The starting design was a 64-residue minibinder set against a largely helical stretch of a CopG family transcriptional regulator from Actinomycetes. All structures and binding changes here were predicted by computer, not measured.

Target: MADHVVPGEGPMTAVSVSMHSGTIGAVRGRVGKRGVSAYIEAAVQRQIERDNLDELIVAAEAEHGALTPEEISAKRKQLAAARERHHPGAA

Starting design: EEEYTFPLRFRVGGLEFEFESSDPDEIAEAALDALEEIRENAPEFLDSVERLILYFFLKYFDSQ

The two are predicted to dock like this:
């Protein structure tokens, strides 16, 4: 049975990594010394989210082919029209 | 399992989004609201999320 892993959940675990000093310096400049771990955690979670989203896009493109500009335009209109039907006069 | 299936669920910028297939008009409204929120909070994901939503609609509500 494989372990269930959810980014952002579970107990904190210490990890040792090496980074360029310029990278860490920029992080410290943005969030202060005490905020470095939180900043890195959040950045890694965003990268994981991007990787997951890219995998979904790749799977969809493999199934349907790349969307054409005409398909994109038509679907955008369909979405906008559905919103008007559901919220007529919404700001 | 990394397939785009019902319900379409993903997390972007610390926000969790979920789209179900019960009513295309409700899904469309939720999708537009999500895109607006992403534009404000995680704009780097905007194109990818929009494309995923369009594929979702193509697969489950429309075929050209």
């Amino acid at each position: 049975m494989a372990d269930h892993v959810v980014p952002g959940e579970g107990p904190m675990t210490a990890v040792s990594v090496s980074m360029h000093s310029g990278t860490i310096g920029a992080v410290r400049g943005r969030v202060g010394k005490r905020g470095v771990s939180a900043y890195i955690e959040a950045a890694v979670q965003r990268q994981i989210e991007r990787d997951n989203l890219d995998e979904l896009i790749v799977a969809a493109e493999a199934e349907h082919g790349a969307l054409t500009p005409e398909e994109i335009s038509a679907k955008r209109k369909q979405l906008a029209a559905a919103r008007e039907r559901h919220h007529p006069g919404a700001a | 399992e990394e397939e785009y299936t019902f319900p379409l669920r993903f997390r972007v910028g610390g926000l969790e989004f979920e789209f179900e297939s019960s009513d295309p008009d409700e899904i469309a409204e939720a999708a537009l609201d999500a895109l607006e929120e992403i534009r404000e909070n995680a704009p780097e994901f905007l194109d990818s999320v929009e494309r995923l939503i369009l594929y979702f609609f193509l697969k489950y509500f429309d075929s050209q």

The binder's second helix lay along the target's Leu53, Ile57, Leu67, Ile72 and Leu79, flanked by salt bridges. Its first helix met the target around Arg83 and His86, and its first strand reached the target's Glu49.

Round one combined E44R, E50D and F57Y, and computed binding went down sharply. The binder's Glu44 had grazed target Arg46 and Arg50, its Glu50 had paired with target Arg76, and its Phe57 had rested on target Leu79. The mutant could not be placed reliably, and no single mutation could be blamed.

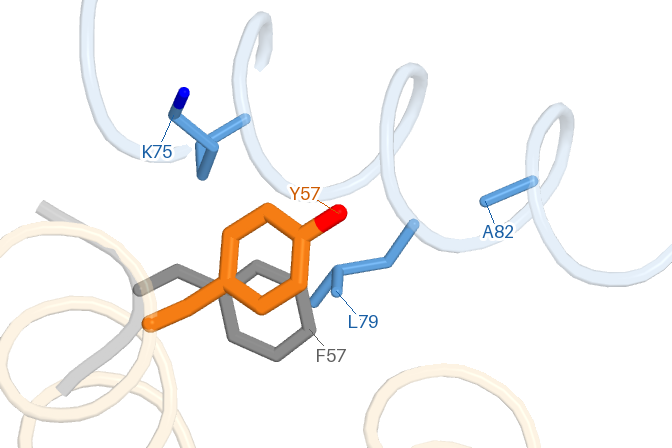
F57Y is shown with the old side chain in gray, the new one in orange, and target Lys75, Leu79 and Ala82 in blue. Each close-up shows one of several predicted models, with close polar atoms joined by dashes; the discussion ignores those that don't recur across predictions.

Round two tried I53N, and computed binding went down. The binder's Ile53, in the second helix, had no consistent target contact, and the mutant's pose was uncertain. Perhaps polar asparagine disturbed the binder's own packing.

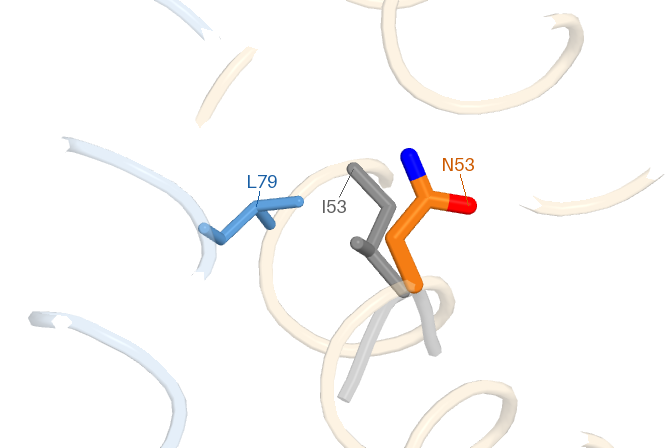
I53N is shown with target Leu79.

With F61W in round three, computed binding stayed about level. The binder's Phe61 had no regular partner, whereas the larger tryptophan reached target Gln78. That contact brought no clear benefit, and the starting design remained the incumbent.

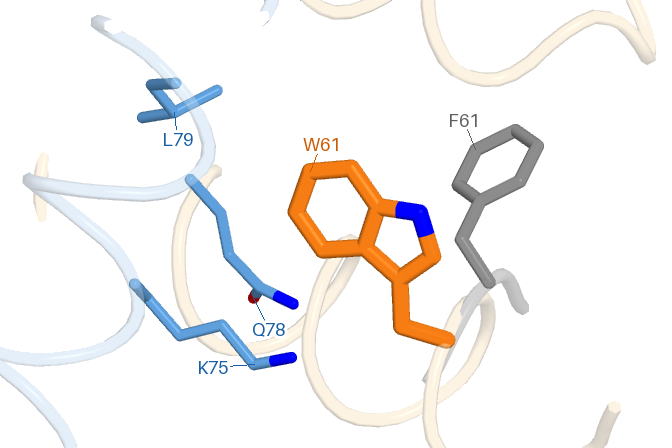
F61W appears with target Lys75, Gln78 and Leu79.

In round four, E50S sent computed binding down. Short, neutral serine could not reproduce the salt bridge from binder Glu50 to target Arg76. No dependable pose emerged, but losing that charge pair was a likely cause.

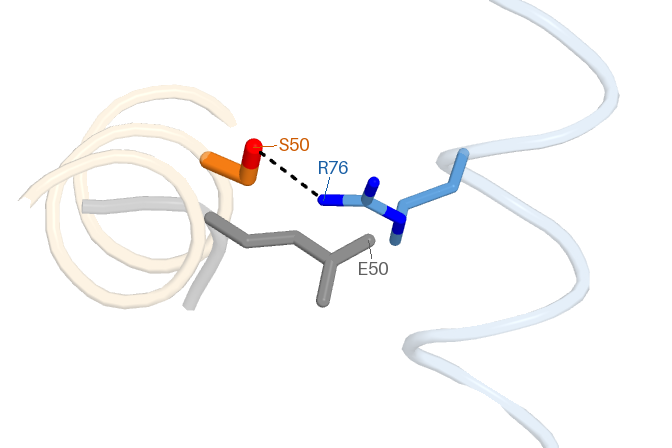
E50S is drawn with target Arg76.

Round five brought E29D, L52V and L58R, and computed binding went up. On the binder's first helix, Glu29 had hydrogen-bonded to target His86; the shorter aspartate still touched that residue, paired with target Arg83 and hydrogen-bonded to target His87. Binder Val52 kept leucine's contacts with target Leu56 and Ile57. Binder Arg58 lay against target His64 and Lys75 as leucine had, but also reached target Leu67 and hydrogen-bonded to the target backbone at His64 and Gly65, something a leucine side chain cannot do. The credit could not be divided, and all three entered the new incumbent.

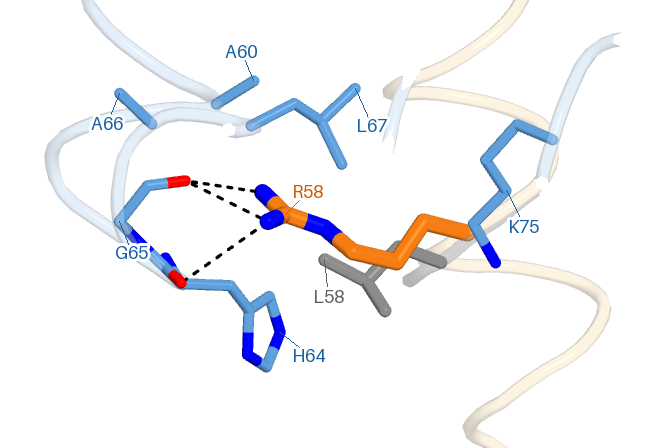
L58R is shown with target residues including His64, Gly65, Leu67 and Lys75.

Round six made Y55N, and computed binding fell. The binder's Tyr55 had spanned target Ala60, Glu61, Ala66 and Leu67, where a helix gives way to a loop, hydrogen-bonding to that glutamate and the leucine's backbone. Asparagine kept only the packing against target Ala60 and Leu67, apparently too short for the rest.

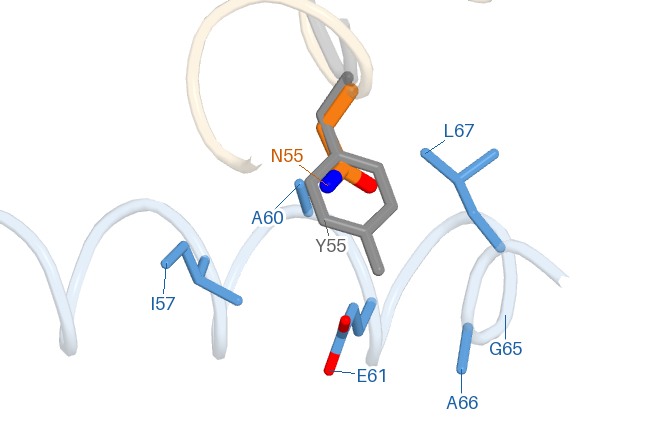
Y55N appears with target residues including Ala60, Glu61, Ala66 and Leu67.

D33E, F45K and L54Y, together in round seven, drove computed binding far down. The binder's Asp33 had paired with target Arg83, its Phe45 had leaned on target Arg46, Glu49 and Arg50, and its Leu54 had nestled among target Ile72, Lys75 and Leu79. A lysine near arginines might have been repelled, but without a trustworthy pose the cause stayed open.

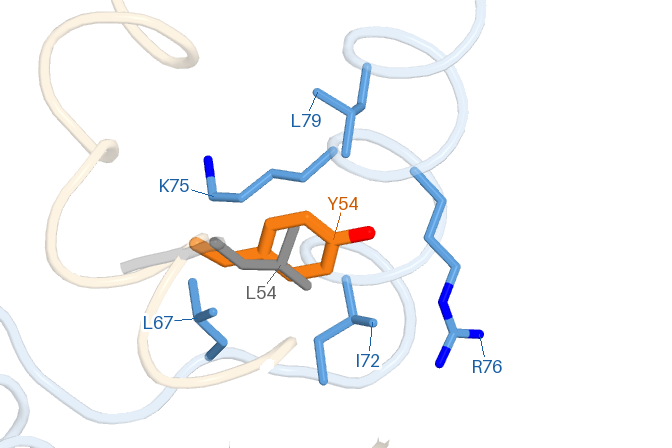
L54Y is drawn with target Leu67, Ile72, Lys75, Arg76 and Leu79.

Round eight tried V12A, and computed binding went up. Both side chains, on the binder's first strand, only brushed target Glu49 and Leu53. Nearby, however, binder Phe10 gained contact with target Leu53, and binder Arg11 paired with target Glu49. The smaller residue may have let the strand settle better, and it joined the incumbent.

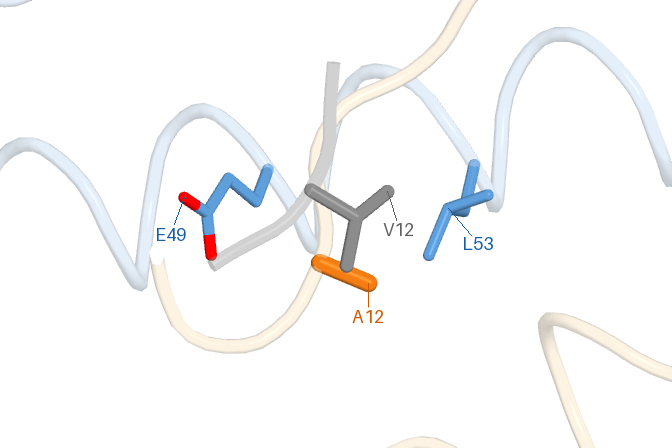
V12A is shown with target Glu49 and Leu53.

With R51D in round nine, computed binding dropped steeply. The binder's Arg51 had lain against target Ile57, while aspartate formed a salt bridge with target Arg76 instead. Binder Asp25 also lost packing on the first helix. The new charge pair apparently could not replace arginine's long side chain.

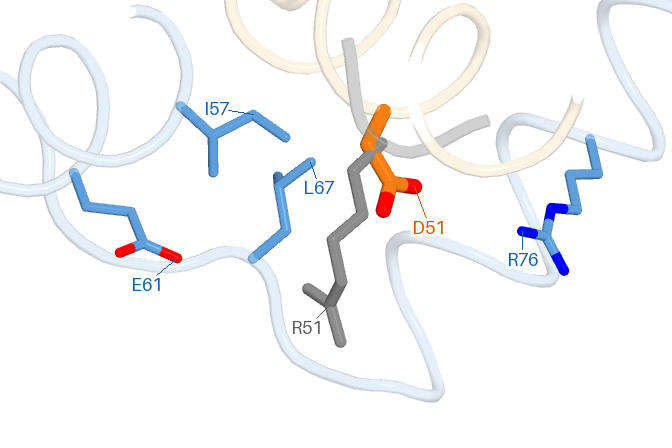
R51D appears with target Ile57, Glu61, Leu67 and Arg76.

F57M, in round ten, left computed binding essentially unchanged. Methionine touched target Leu79 just as the binder's Phe57 had, suggesting that a flexible hydrophobic chain could stand in for the ring. The incumbent kept phenylalanine.

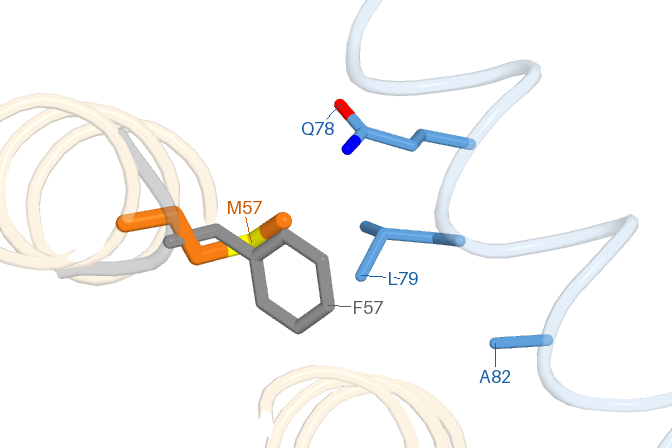
F57M is drawn with target Gln78, Leu79 and Ala82.

Round eleven combined E50K, L54I and Q64L, and computed binding went a long way down. Binder Lys50 put a positive charge beside target Arg76, where glutamate had made a salt bridge. Binder Ile54 kept most of leucine's contacts but lost target Leu79, and neither residue at the binder's position 64 held a target contact. Repulsion was a plausible contributor, consistent with E50S, though it was not tested alone.

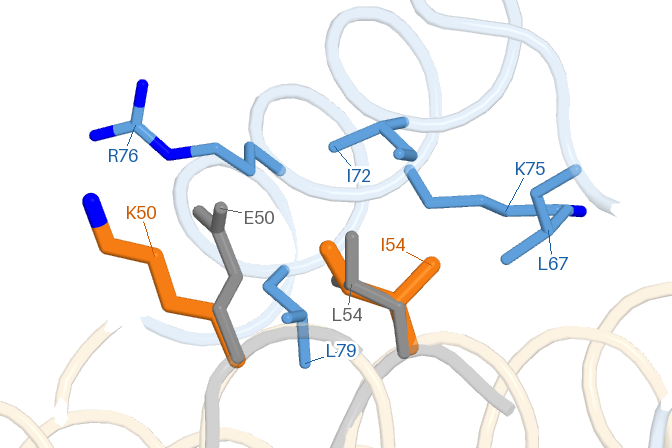
L54I and E50K are shown with target Leu67, Ile72, Lys75, Arg76 and Leu79.

Round twelve took L54Y by itself, and computed binding went down. Tyrosine retained leucine's contacts with target Leu67, Ile72, Lys75 and Leu79 and added target Arg76, but binder Asp25 and Ala28 lost touch with target Ala82. The bulkier ring may have nudged the first helix away.

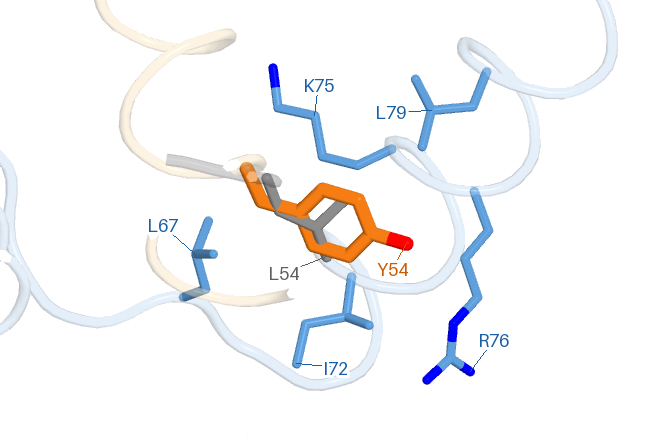
L54Y appears with target Leu67, Ile72, Lys75, Arg76 and Leu79.

In round thirteen, L54N brought computed binding down heavily. Of leucine's partners, asparagine held only target Lys75. A small polar amide seemed a poor match for the greasy patch formed by target Leu67, Ile72 and Leu79.

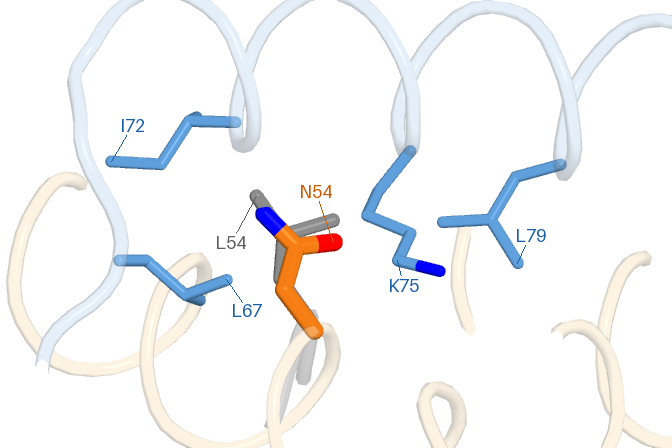
L54N is drawn with target Leu67, Ile72, Lys75 and Leu79.

Round fourteen joined A12K, F57I and R58V, and computed binding fell sharply. The binder's Ala12 had only skimmed the target, its Phe57 had covered target Leu79, and its Arg58 had hydrogen-bonded to the target backbone at Ala60, His64 and Gly65. Valine's side chain could not make those bonds, but with three mutations and no reliable pose, its share of the loss was unknown.

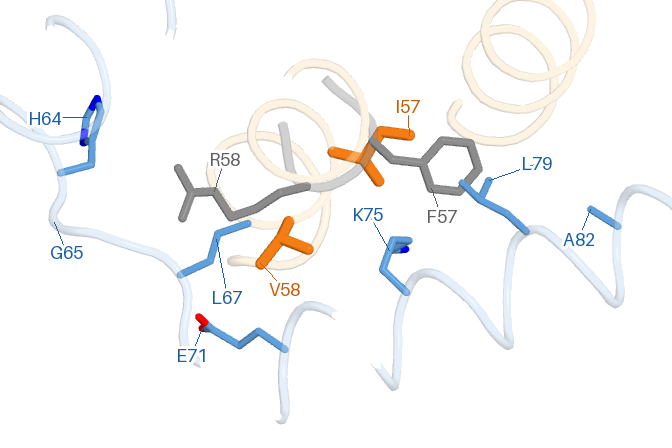
R58V and F57I are shown with target residues including His64, Gly65, Lys75 and Leu79.

After A28L in round fifteen, computed binding went down. On the binder's first helix, Ala28 had fitted against target Leu79 and Ala82. Leucine touched only the latter, and nearby binder Asp25 lost packing, suggesting too little room for a larger side chain.

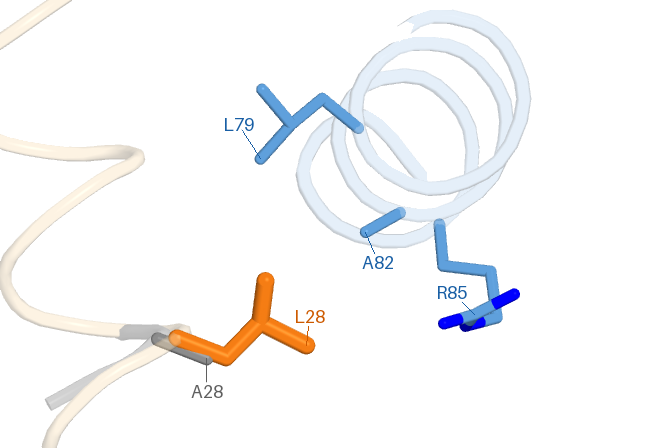
A28L is shown with target Leu79, Ala82 and Arg85, with the old binder laid onto the new pose.

Round sixteen made R11V, and computed binding rose. Valine stayed against target Glu49, though arginine's salt bridge was gone. Elsewhere, binder Glu16 no longer sat near the like-charged target Glu9, and binder Phe57 reached target Gln78. Reduced repulsion, or valine's preference for strands, may have helped, and the mutation was carried forward.

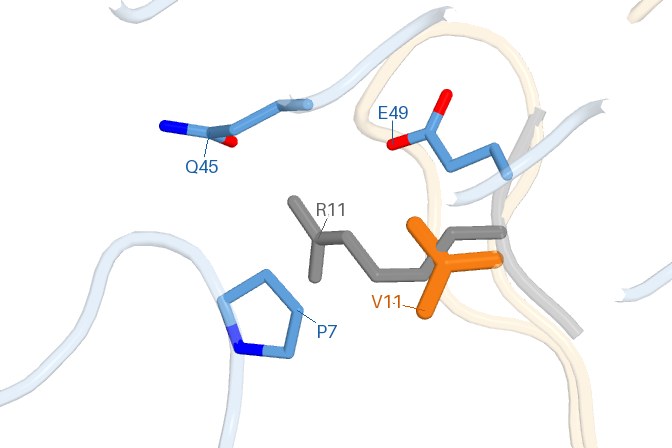
R11V appears with target Pro7, Gln45 and Glu49.

Round seventeen tried F61W on this incumbent, and computed binding went down. Tryptophan met target Lys75, Gln78 and Leu79, where phenylalanine had made no lasting contact. However, binder Leu54 lost target Leu67 and Leu79, and binder Phe57 lost target Gln78. The same mutation had been neutral earlier, so its cost probably depended on the surrounding packing.

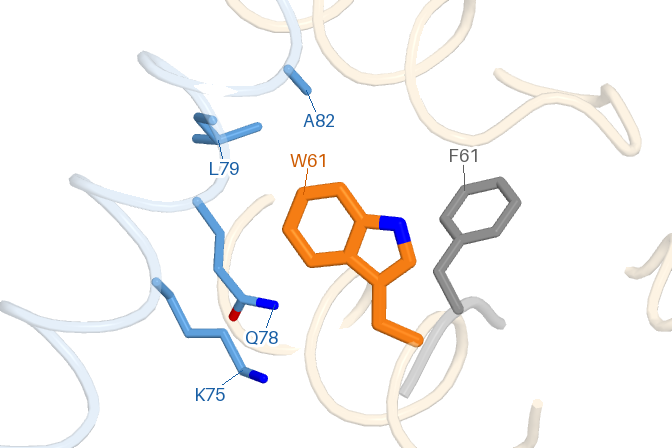
F61W is drawn with target Lys75, Gln78, Leu79 and Ala82.

The best design overall came from round sixteen and carried R11V, V12A, E29D, L52V and L58R. Its computed binding was far above that of the start, and its interface was predicted with confidence.

Final design: EEEYTFPLRFVAGGLEFEFESSDPDEIADAALDALEEIRENAPEFLDSVERVILYFFRKYFDSQ

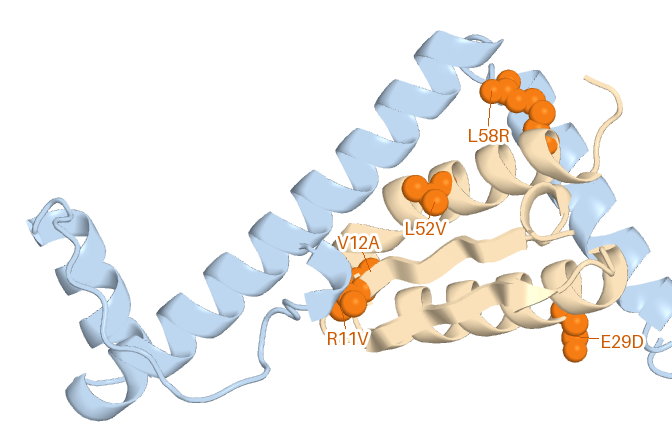
The final complex is shown with the target in pale blue, the binder in pale orange, and side chains that differ from the start as orange spheres.

For this target, the predictions favored a second helix with closely fitted hydrophobic side chains and long polar ones around them. The binder's position 54 suited leucine, against target Leu67, Ile72 and Leu79. Its position 55 suited tyrosine, which both packed and hydrogen-bonded, and its position 57 accepted phenylalanine or methionine. Around these, the favored design set binder Glu50 opposite target Arg76 and binder Arg51 along target Ile57.

On the binder's first helix, the predictions preferred a small Ala28, in a design whose acidic side chains faced target Arg83 and Arg85. On its strand they preferred compact, nonpolar Val11 and Ala12. Binder Asp29, Val52 and the backbone-binding Arg58 were supported only as a group. The changes to avoid in the binder were removing the negative charge at 50, putting short polar residues at 51, 53, 54 or 55, and adding bulk at 28, 54 or 61, where a larger side chain could cost its neighbors their contacts.